The target is dihydrofolate reductase from Loigolactobacillus, an enzyme that reduces dihydrofolate to tetrahydrofolate. The binding site consists mainly of a strand near its C-terminus and the loop that follows. All structures and binding effects described here are predictions from modelled interfaces, not measurements.

Target sequence: MALKQLAYIWAEDQAHTIGLNGQLPWHLPADMHYFKTTTQDNLVIMGRRTFASFGGRPLPQRVNIVLTHQMDFKAPENVIVCHTKADVLQTAAQYPDQIPFIIGGATLYELFKQDVQLLYVTRIQTRVTGDTKMPALDWTAFQLQQQQTYLADDKNRYAYTFECYQRK

Starting binder sequence: SQGLQVSFGLETADYPEIQDLLSRLVAAATRQFEAKRRGASGAEIEAIKAEIRDLVAQLRVLTRKHGLTHVAAVLDRVEKL

In silico complex, binder last:
Amino acid sequence: MALKQLAYIWAEDQAHTIGLNGQLPWHLPADMHYFKTTTQDNLVIMGRRTFASFGGRPLPQRVNIVLTHQMDFKAPENVIVCHTKADVLQTAAQYPDQIPFIIGGATLYELFKQDVQLLYVTRIQTRVTGDTKMPALDWTAFQLQQQQTYLADDKNRYAYTFECYQRK
Amino acid sequence: SQGLQVSFGLETADYPEIQDLLSRLVAAATRQFEAKRRGASGAEIEAIKAEIRDLVAQLRVLTRKHGLTHVAAVLDRVEKL
């Protein structure tokens, strides 16, 4: 089952770092706002550790899907639990007018990399210490659709670029 | 509020020398911001501003050569930082 709009959204530094100890290794309010506005009214698909990083609470104004091998995983009433990649794809297909966003972690980005059609990446102009990197993607399979760079300011310590790519 | 938006357009992606200069400009502007934030000397800040002016001058020549004139207003704003 192939979704026309399966998307990734993530932020990375210049070394492709995406995390440290289950958290973002930077504070960048513009990226947090971009994440919210981009995913709002759509689906978000995450692993159990990413769900835990939100305090075990669903992101508001979004359909929340948690993919986990833990068959006895208990989630709030308005969180959809899936146990296989096929379950996720079948569930997302029930929302044809909404974009299904994979929001992490690295295991999920690896799992869906042959299925993903849209890439929303924030490129942060820094190098930080981290323990998790974005899995390699075949960027030659994707076409840049949008690119917008912002310089650092009082609230956003690093320059950042929002990019959107579509699979060719 | 977000920082200064520098929109260079997708057409610049086809020109590696322009992409290199834009990357160096963003890096220099980032160093200028950090230097001002930590209270660096006027000499250090002026050296970074001179670097920015040089990069902007090179970008104006190349963007004009390739008909990418929409970048001029953005370059004006960056140079005034």

The binder, an 81-residue helical protein, lays its N-terminal segment along the target strand, forming backbone hydrogen bonds with target T149 and L151. Its first helix meets target L144, and its second faces L151 through R157. Each round mutates the working design, initially this starting binder, and is compared with it.

## Round 1: S1A and S7E

With S1A and S7E, the binder is predicted to hold the target less firmly. Binder S1 only grazes target N156, whereas S7 hydrogen-bonds to Q148. The longer, charged glutamate may disrupt that bond, but the variant's pose is uncertain and neither mutation is isolated.

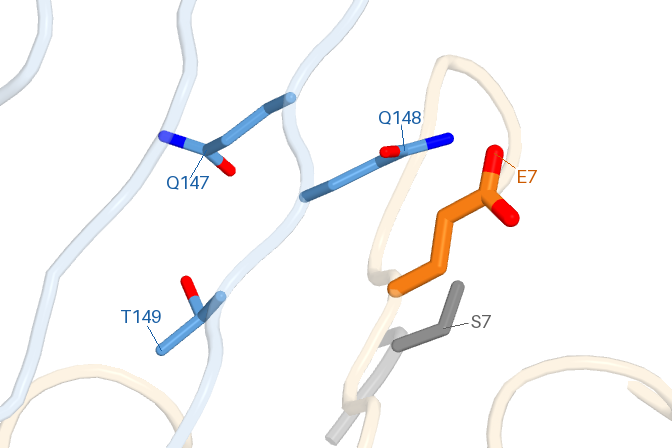
S7E near target Q147, Q148 and T149, with the old side chain gray, the new one orange and target residues blue. These views use one predicted model apiece and draw its polar contacts as dashes; the text goes by what most predictions agree on, which may be fewer bonds.

## Round 2: V6A and F33Y

In the V6A/F33Y variant, the predicted interaction is weakened. Binder V6 packs against target T149 and L151, and F33 against A152, D153 and D154. Alanine removes nonpolar bulk and tyrosine adds a hydroxyl; without a reliable pose, either could be responsible.

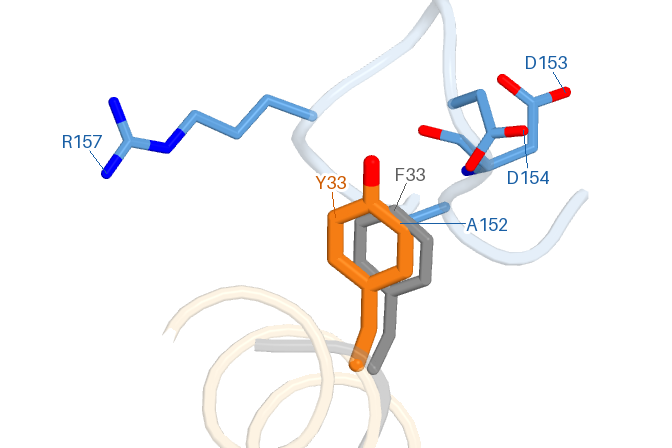
F33Y, overlaid on the earlier pose, near target A152, D153, D154 and R157.

## Round 3: L4M and E34R

Set against the working design, the L4M/E34R variant is predicted to bind more tightly. Binder M4 keeps leucine's packing and backbone hydrogen bond with target L151. Position 34 trades a salt bridge with target R157 for a hydrogen bond to its backbone, and binder R37 no longer sits close to that like charge. Relieving this repulsion may help, though the two mutations cannot be separated. Both are carried forward.

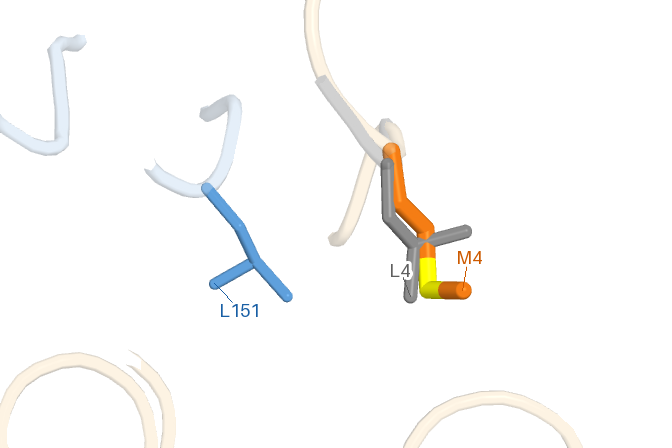
L4M beside target L151.

## Round 4: F33M and L81G

For F33M with L81G, the prediction is much worse binding. Methionine replaces the binder's flat ring against target A152 through D154, while glycine removes a side chain that merely brushes L151. Losing the ring seems the likelier cause, but the new pose is unresolved.

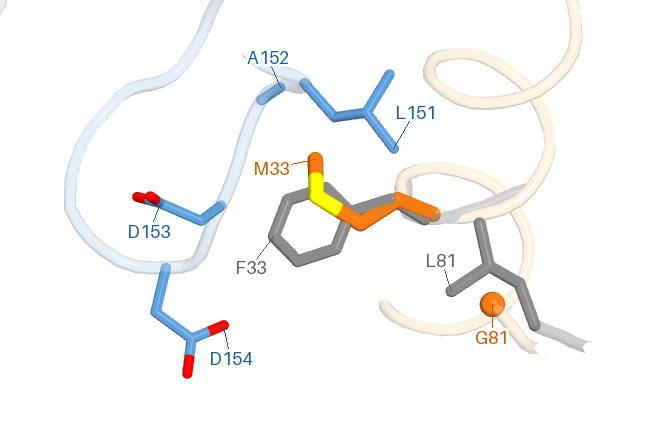
F33M and L81G near target L151, A152, D153 and D154.

## Round 5: Q5L, L10S, V26H and R34M

The computed verdict on Q5L, L10S, V26H and R34M is greatly reduced binding. In the working design, binder Q5 rests on target Y150, L10 on L144 through Q146, and V26 on L151, while R34 bonds to the R157 backbone. All four sites change chemistry together, and no dependable pose emerges to distinguish their effects.

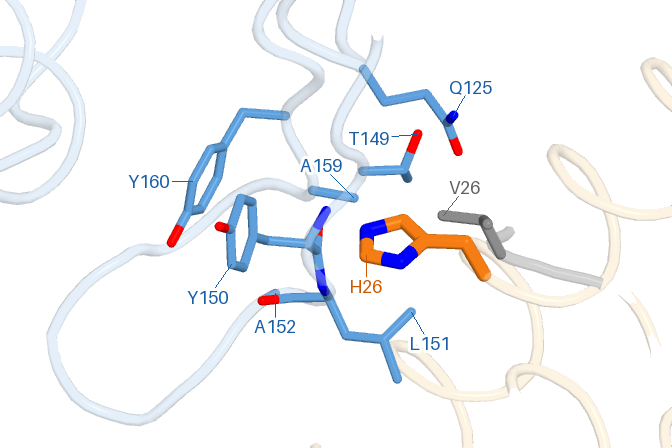
V26H, overlaid on the earlier pose, near target T149, Y150, L151 and A159.

## Round 6: L10N

With L10N, the modelled binder holds the target less firmly. Leucine in the binder's first helix covers target L144, Q145 and Q146. Asparagine's placement is uncertain, but its polar amide probably substitutes poorly for that hydrophobic cover.

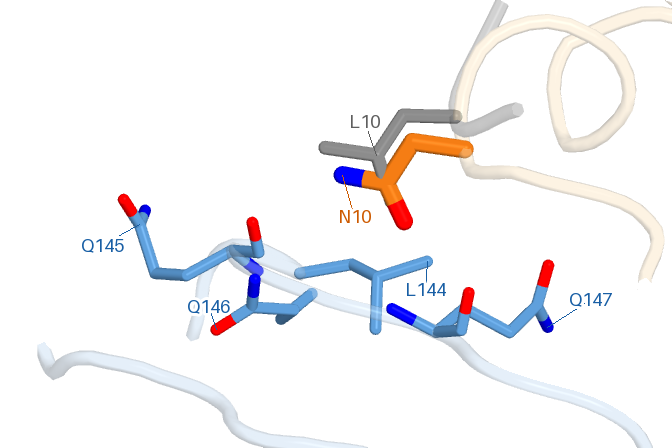
L10N, overlaid on the earlier pose, near target L144 through Q147.

## Round 7: V6A

In the V6A variant, the computed interaction is sharply weakened, and the binder finds no convincing pose. Alanine could still make valine's backbone hydrogen bond to target T149. The loss therefore probably reflects valine's packing against T149 and L151, or its preference for an extended backbone.

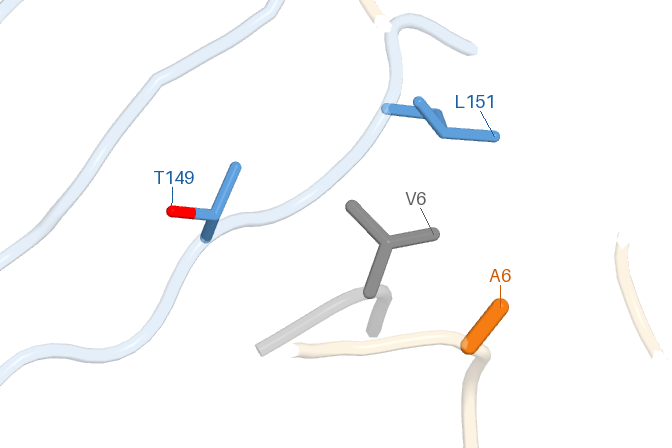
V6A, overlaid on the earlier pose, near target T149 and L151.

## Round 8: V26L

Compared with the working design, V26L is predicted to bind far more weakly. Valine in the binder's second helix sits against target L151. Leucine is also hydrophobic but reaches farther, suggesting a lack of room, although no trustworthy pose confirms a clash.

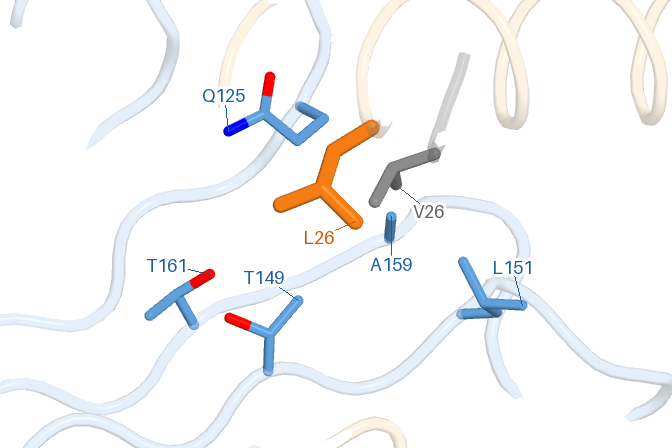
V26L near target Q125, T149, L151 and A159.

## Round 9: L10V

The short version for L10V is that binding is likely much worse. Valine is nonpolar but shorter than leucine, and may fail to span target L144 through Q146. Its contacts are undetermined, yet hydrophobicity alone appears insufficient here.

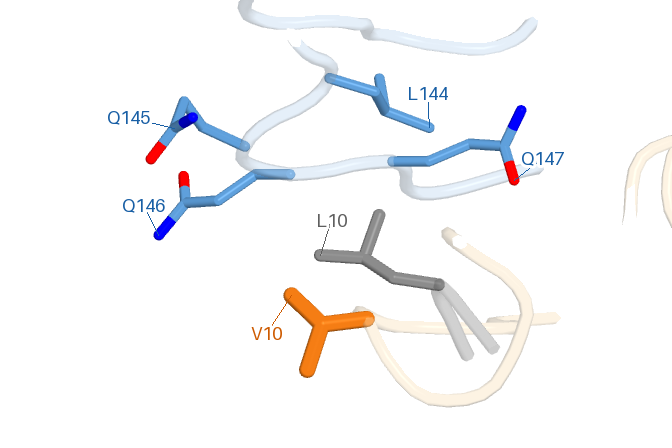
L10V near target L144 through Q147.

## Round 10: S1D, A13M, F33D and L81A

The verdict on S1D, A13M, F33D and L81A is reduced predicted binding. Binder S1 bonds through its backbone to target N156, while A13 and L81 only skim L144 and L151, respectively. Replacing F33 with aspartate could bring negative charge beside target D153 and D154, but the pose is doubtful and the cause cannot be assigned.

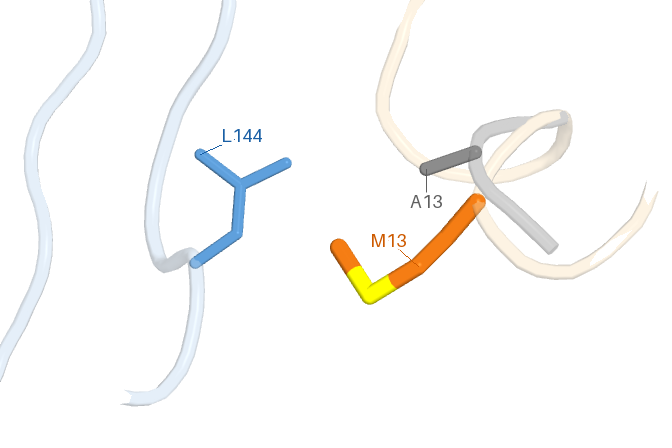
A13M, overlaid on the earlier pose, near target L144.

## Round 11: L10Q

With L10Q, the binder is expected to hold the target far less firmly, and its placement becomes unclear. Glutamine has the length to reach target L144 through Q146 but lacks leucine's branched, nonpolar tip. This position seems to need both reach and hydrophobic character.

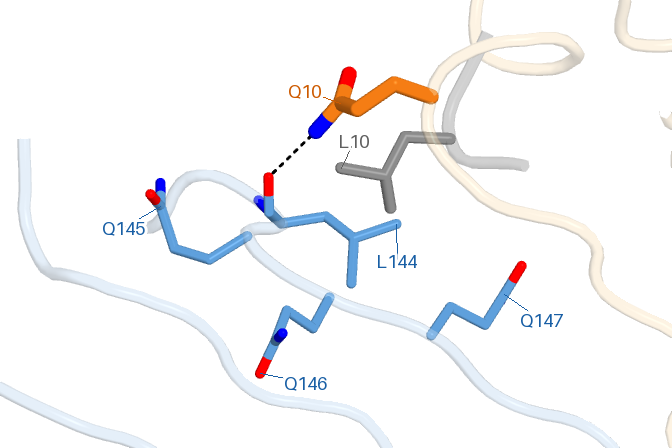
L10Q near target L144 through Q147.

## Round 12: S7V and V26I

In the S7V/V26I variant, the modelled interaction is greatly weakened. Binder S7 contacts target Q148 and hydrogen-bonds to the T149 backbone; valine has no hydroxyl to offer. Isoleucine enlarges binder position 26 against target L151. With the pose unsettled, either change may contribute.

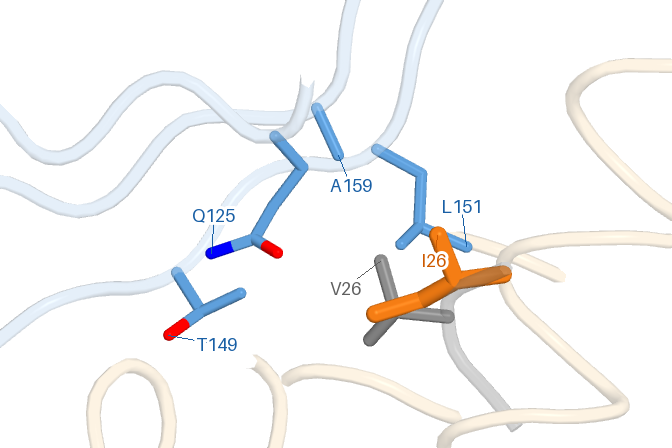
V26I near target Q125, T149, L151 and A159.

## Round 13: Q5I, S7L, L10Q and V26K

Relative to the working design, the variant with Q5I, S7L, L10Q and V26K is predicted to bind far more weakly. It removes polar groups near target Y150 and Q148 and introduces them opposite L144 and L151, yielding no credible pose. L10Q alone was already very costly, so little can be inferred about the others.

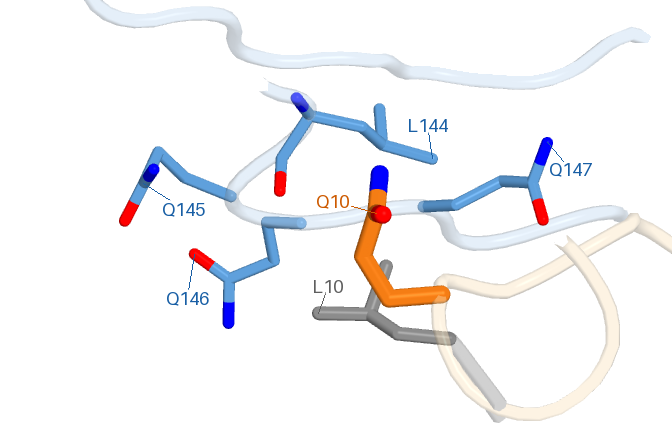
L10Q, overlaid on the earlier pose, near target L144 through Q147.

## Round 14: Q5W and R34Y

In brief, Q5W with R34Y likely means much worse binding. Bulky rings replace the flexible binder side chains that touch target Y150 and bond to the R157 backbone. Crowding is plausible, but the model cannot place the variant securely.

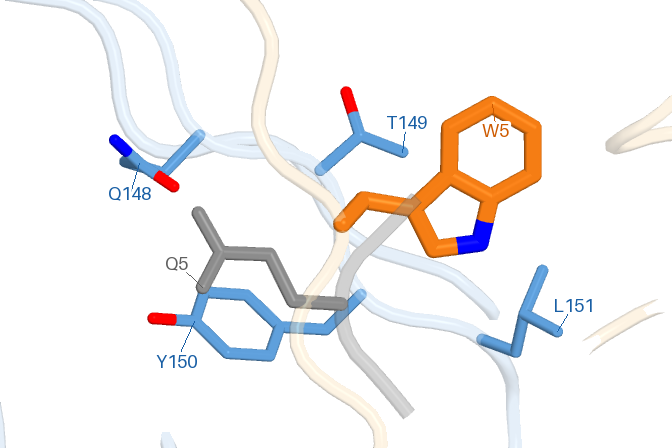
Q5W near target Q148 through L151.

## Round 15: L10R and F33Y

The modelled verdict on L10R with F33Y is greatly reduced binding. Arginine brings charge to the binder's contact with target L144, and tyrosine adds a hydroxyl near A152 through D154. The pose is unreliable, and the earlier losses at position 10 suggest that L10R could suffice.

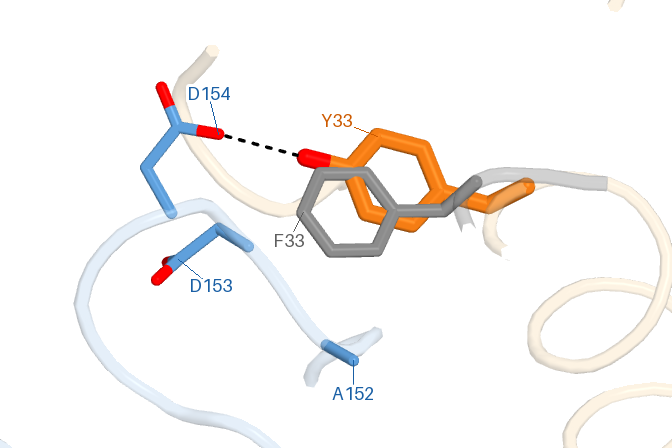
F33Y near target A152, D153 and D154.

## Round 16: Q5N

With Q5N, the binder is predicted to hold the target far more firmly. Asparagine retains glutamine's packing on target Y150 and adds a hydrogen bond to Q148. Binder S7 also bonds to Q148, and R34 gains contact with target Y158. One methylene shorter, the side chain may position its amide better beside the strand. Q5N joins the working design.

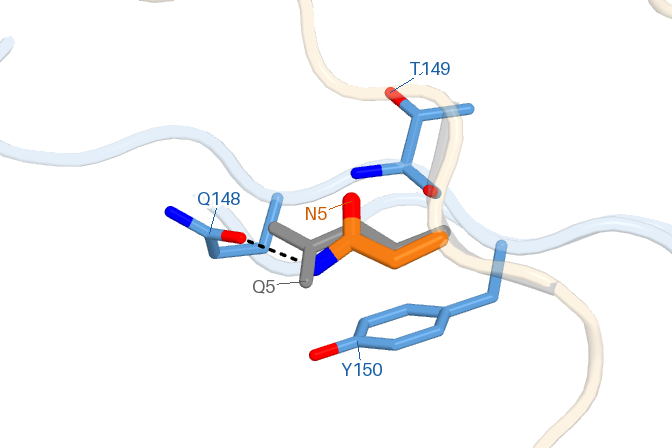
Q5N beside target Q148, T149 and Y150.

## Round 17: S7E, L10V, F33L and L81V

In the variant carrying S7E, L10V, F33L and L81V, the predicted interaction is severely weakened. The binder gives up the serine that bonds to target Q148 and T149 and the ring against A152 and D153; L81 has little contact to lose. No clear pose results, and L10V, already damaging alone, may account for the decline.

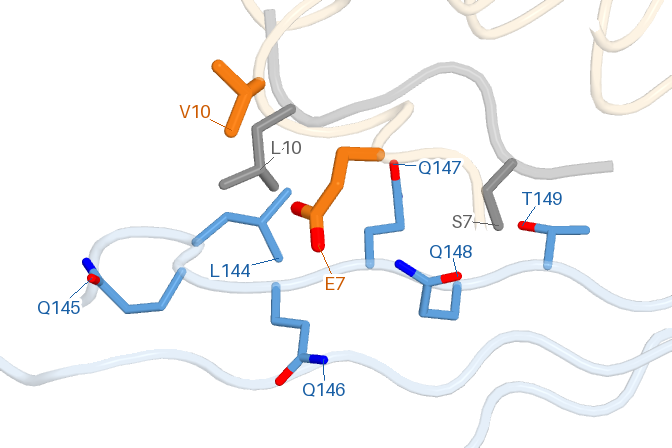
L10V and S7E, overlaid on the earlier pose, near target L144 through T149.

## Round 18: S7T, L22F, R34H and T69S

Against the working design, the variant with S7T, L22F, R34H and T69S is predicted to bind more tightly. Binder F22 reaches target T149, whereas leucine made no steady contact. T7 keeps a hydroxyl, the Q148 packing and the bond to the T149 backbone, although both it and N5 lose their hydrogen bonds to Q148. H34 retains the bond to the R157 backbone and packs on R157 instead of Y158. Position 69 makes no lasting contact with either side chain. The added packing may explain the gain, but no mutation is isolated. All four are kept.

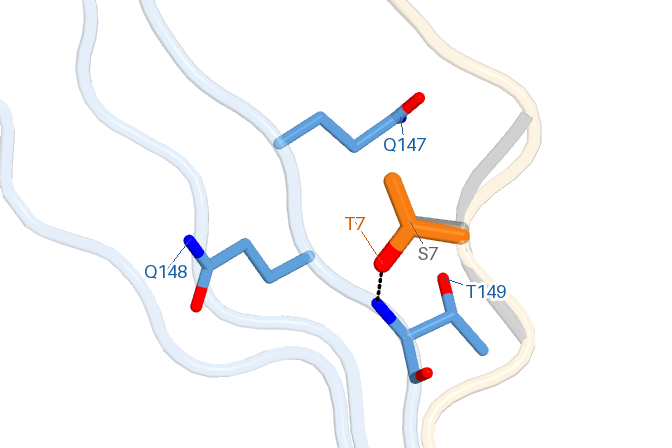
S7T beside target Q147, Q148 and T149.

## What the predictions favor

The best design overall carries L4M, Q5N, S7T, L22F, E34H and T69S. Its interface is confidently modelled, and its predicted binding is far better than the starting binder's.

Final binder sequence: SQGMNVTFGLETADYPEIQDLFSRLVAAATRQFHAKRRGASGAEIEAIKAEIRDLVAQLRVLTRKHGLSHVAAVLDRVEKL

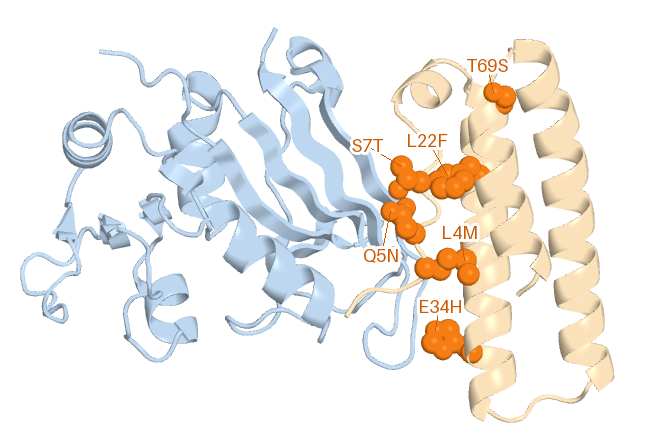
The final complex, with the target pale blue, the binder pale orange and side chains that differ from the start as orange spheres.

The predictions favor an extended binder segment paired with the backbone of target T149 and L151, supported by closely fitted nonpolar side chains. Single mutations give the firmest guidance: valine at binder position 6 against target T149 and L151, leucine at 10 against L144 through Q146, valine at 26 against L151, and the short amide of asparagine at 5 beside Y150.

Combined mutations more tentatively support methionine at binder position 4, a small hydroxyl-bearing residue at 7, phenylalanine at 22 and 33, and a side chain at 34 that can hydrogen-bond to the target R157 backbone. The changes to avoid are shrinking position 6, shortening position 10 or making it polar, enlarging position 26 and, less certainly, replacing F33 or removing the hydroxyl at 7.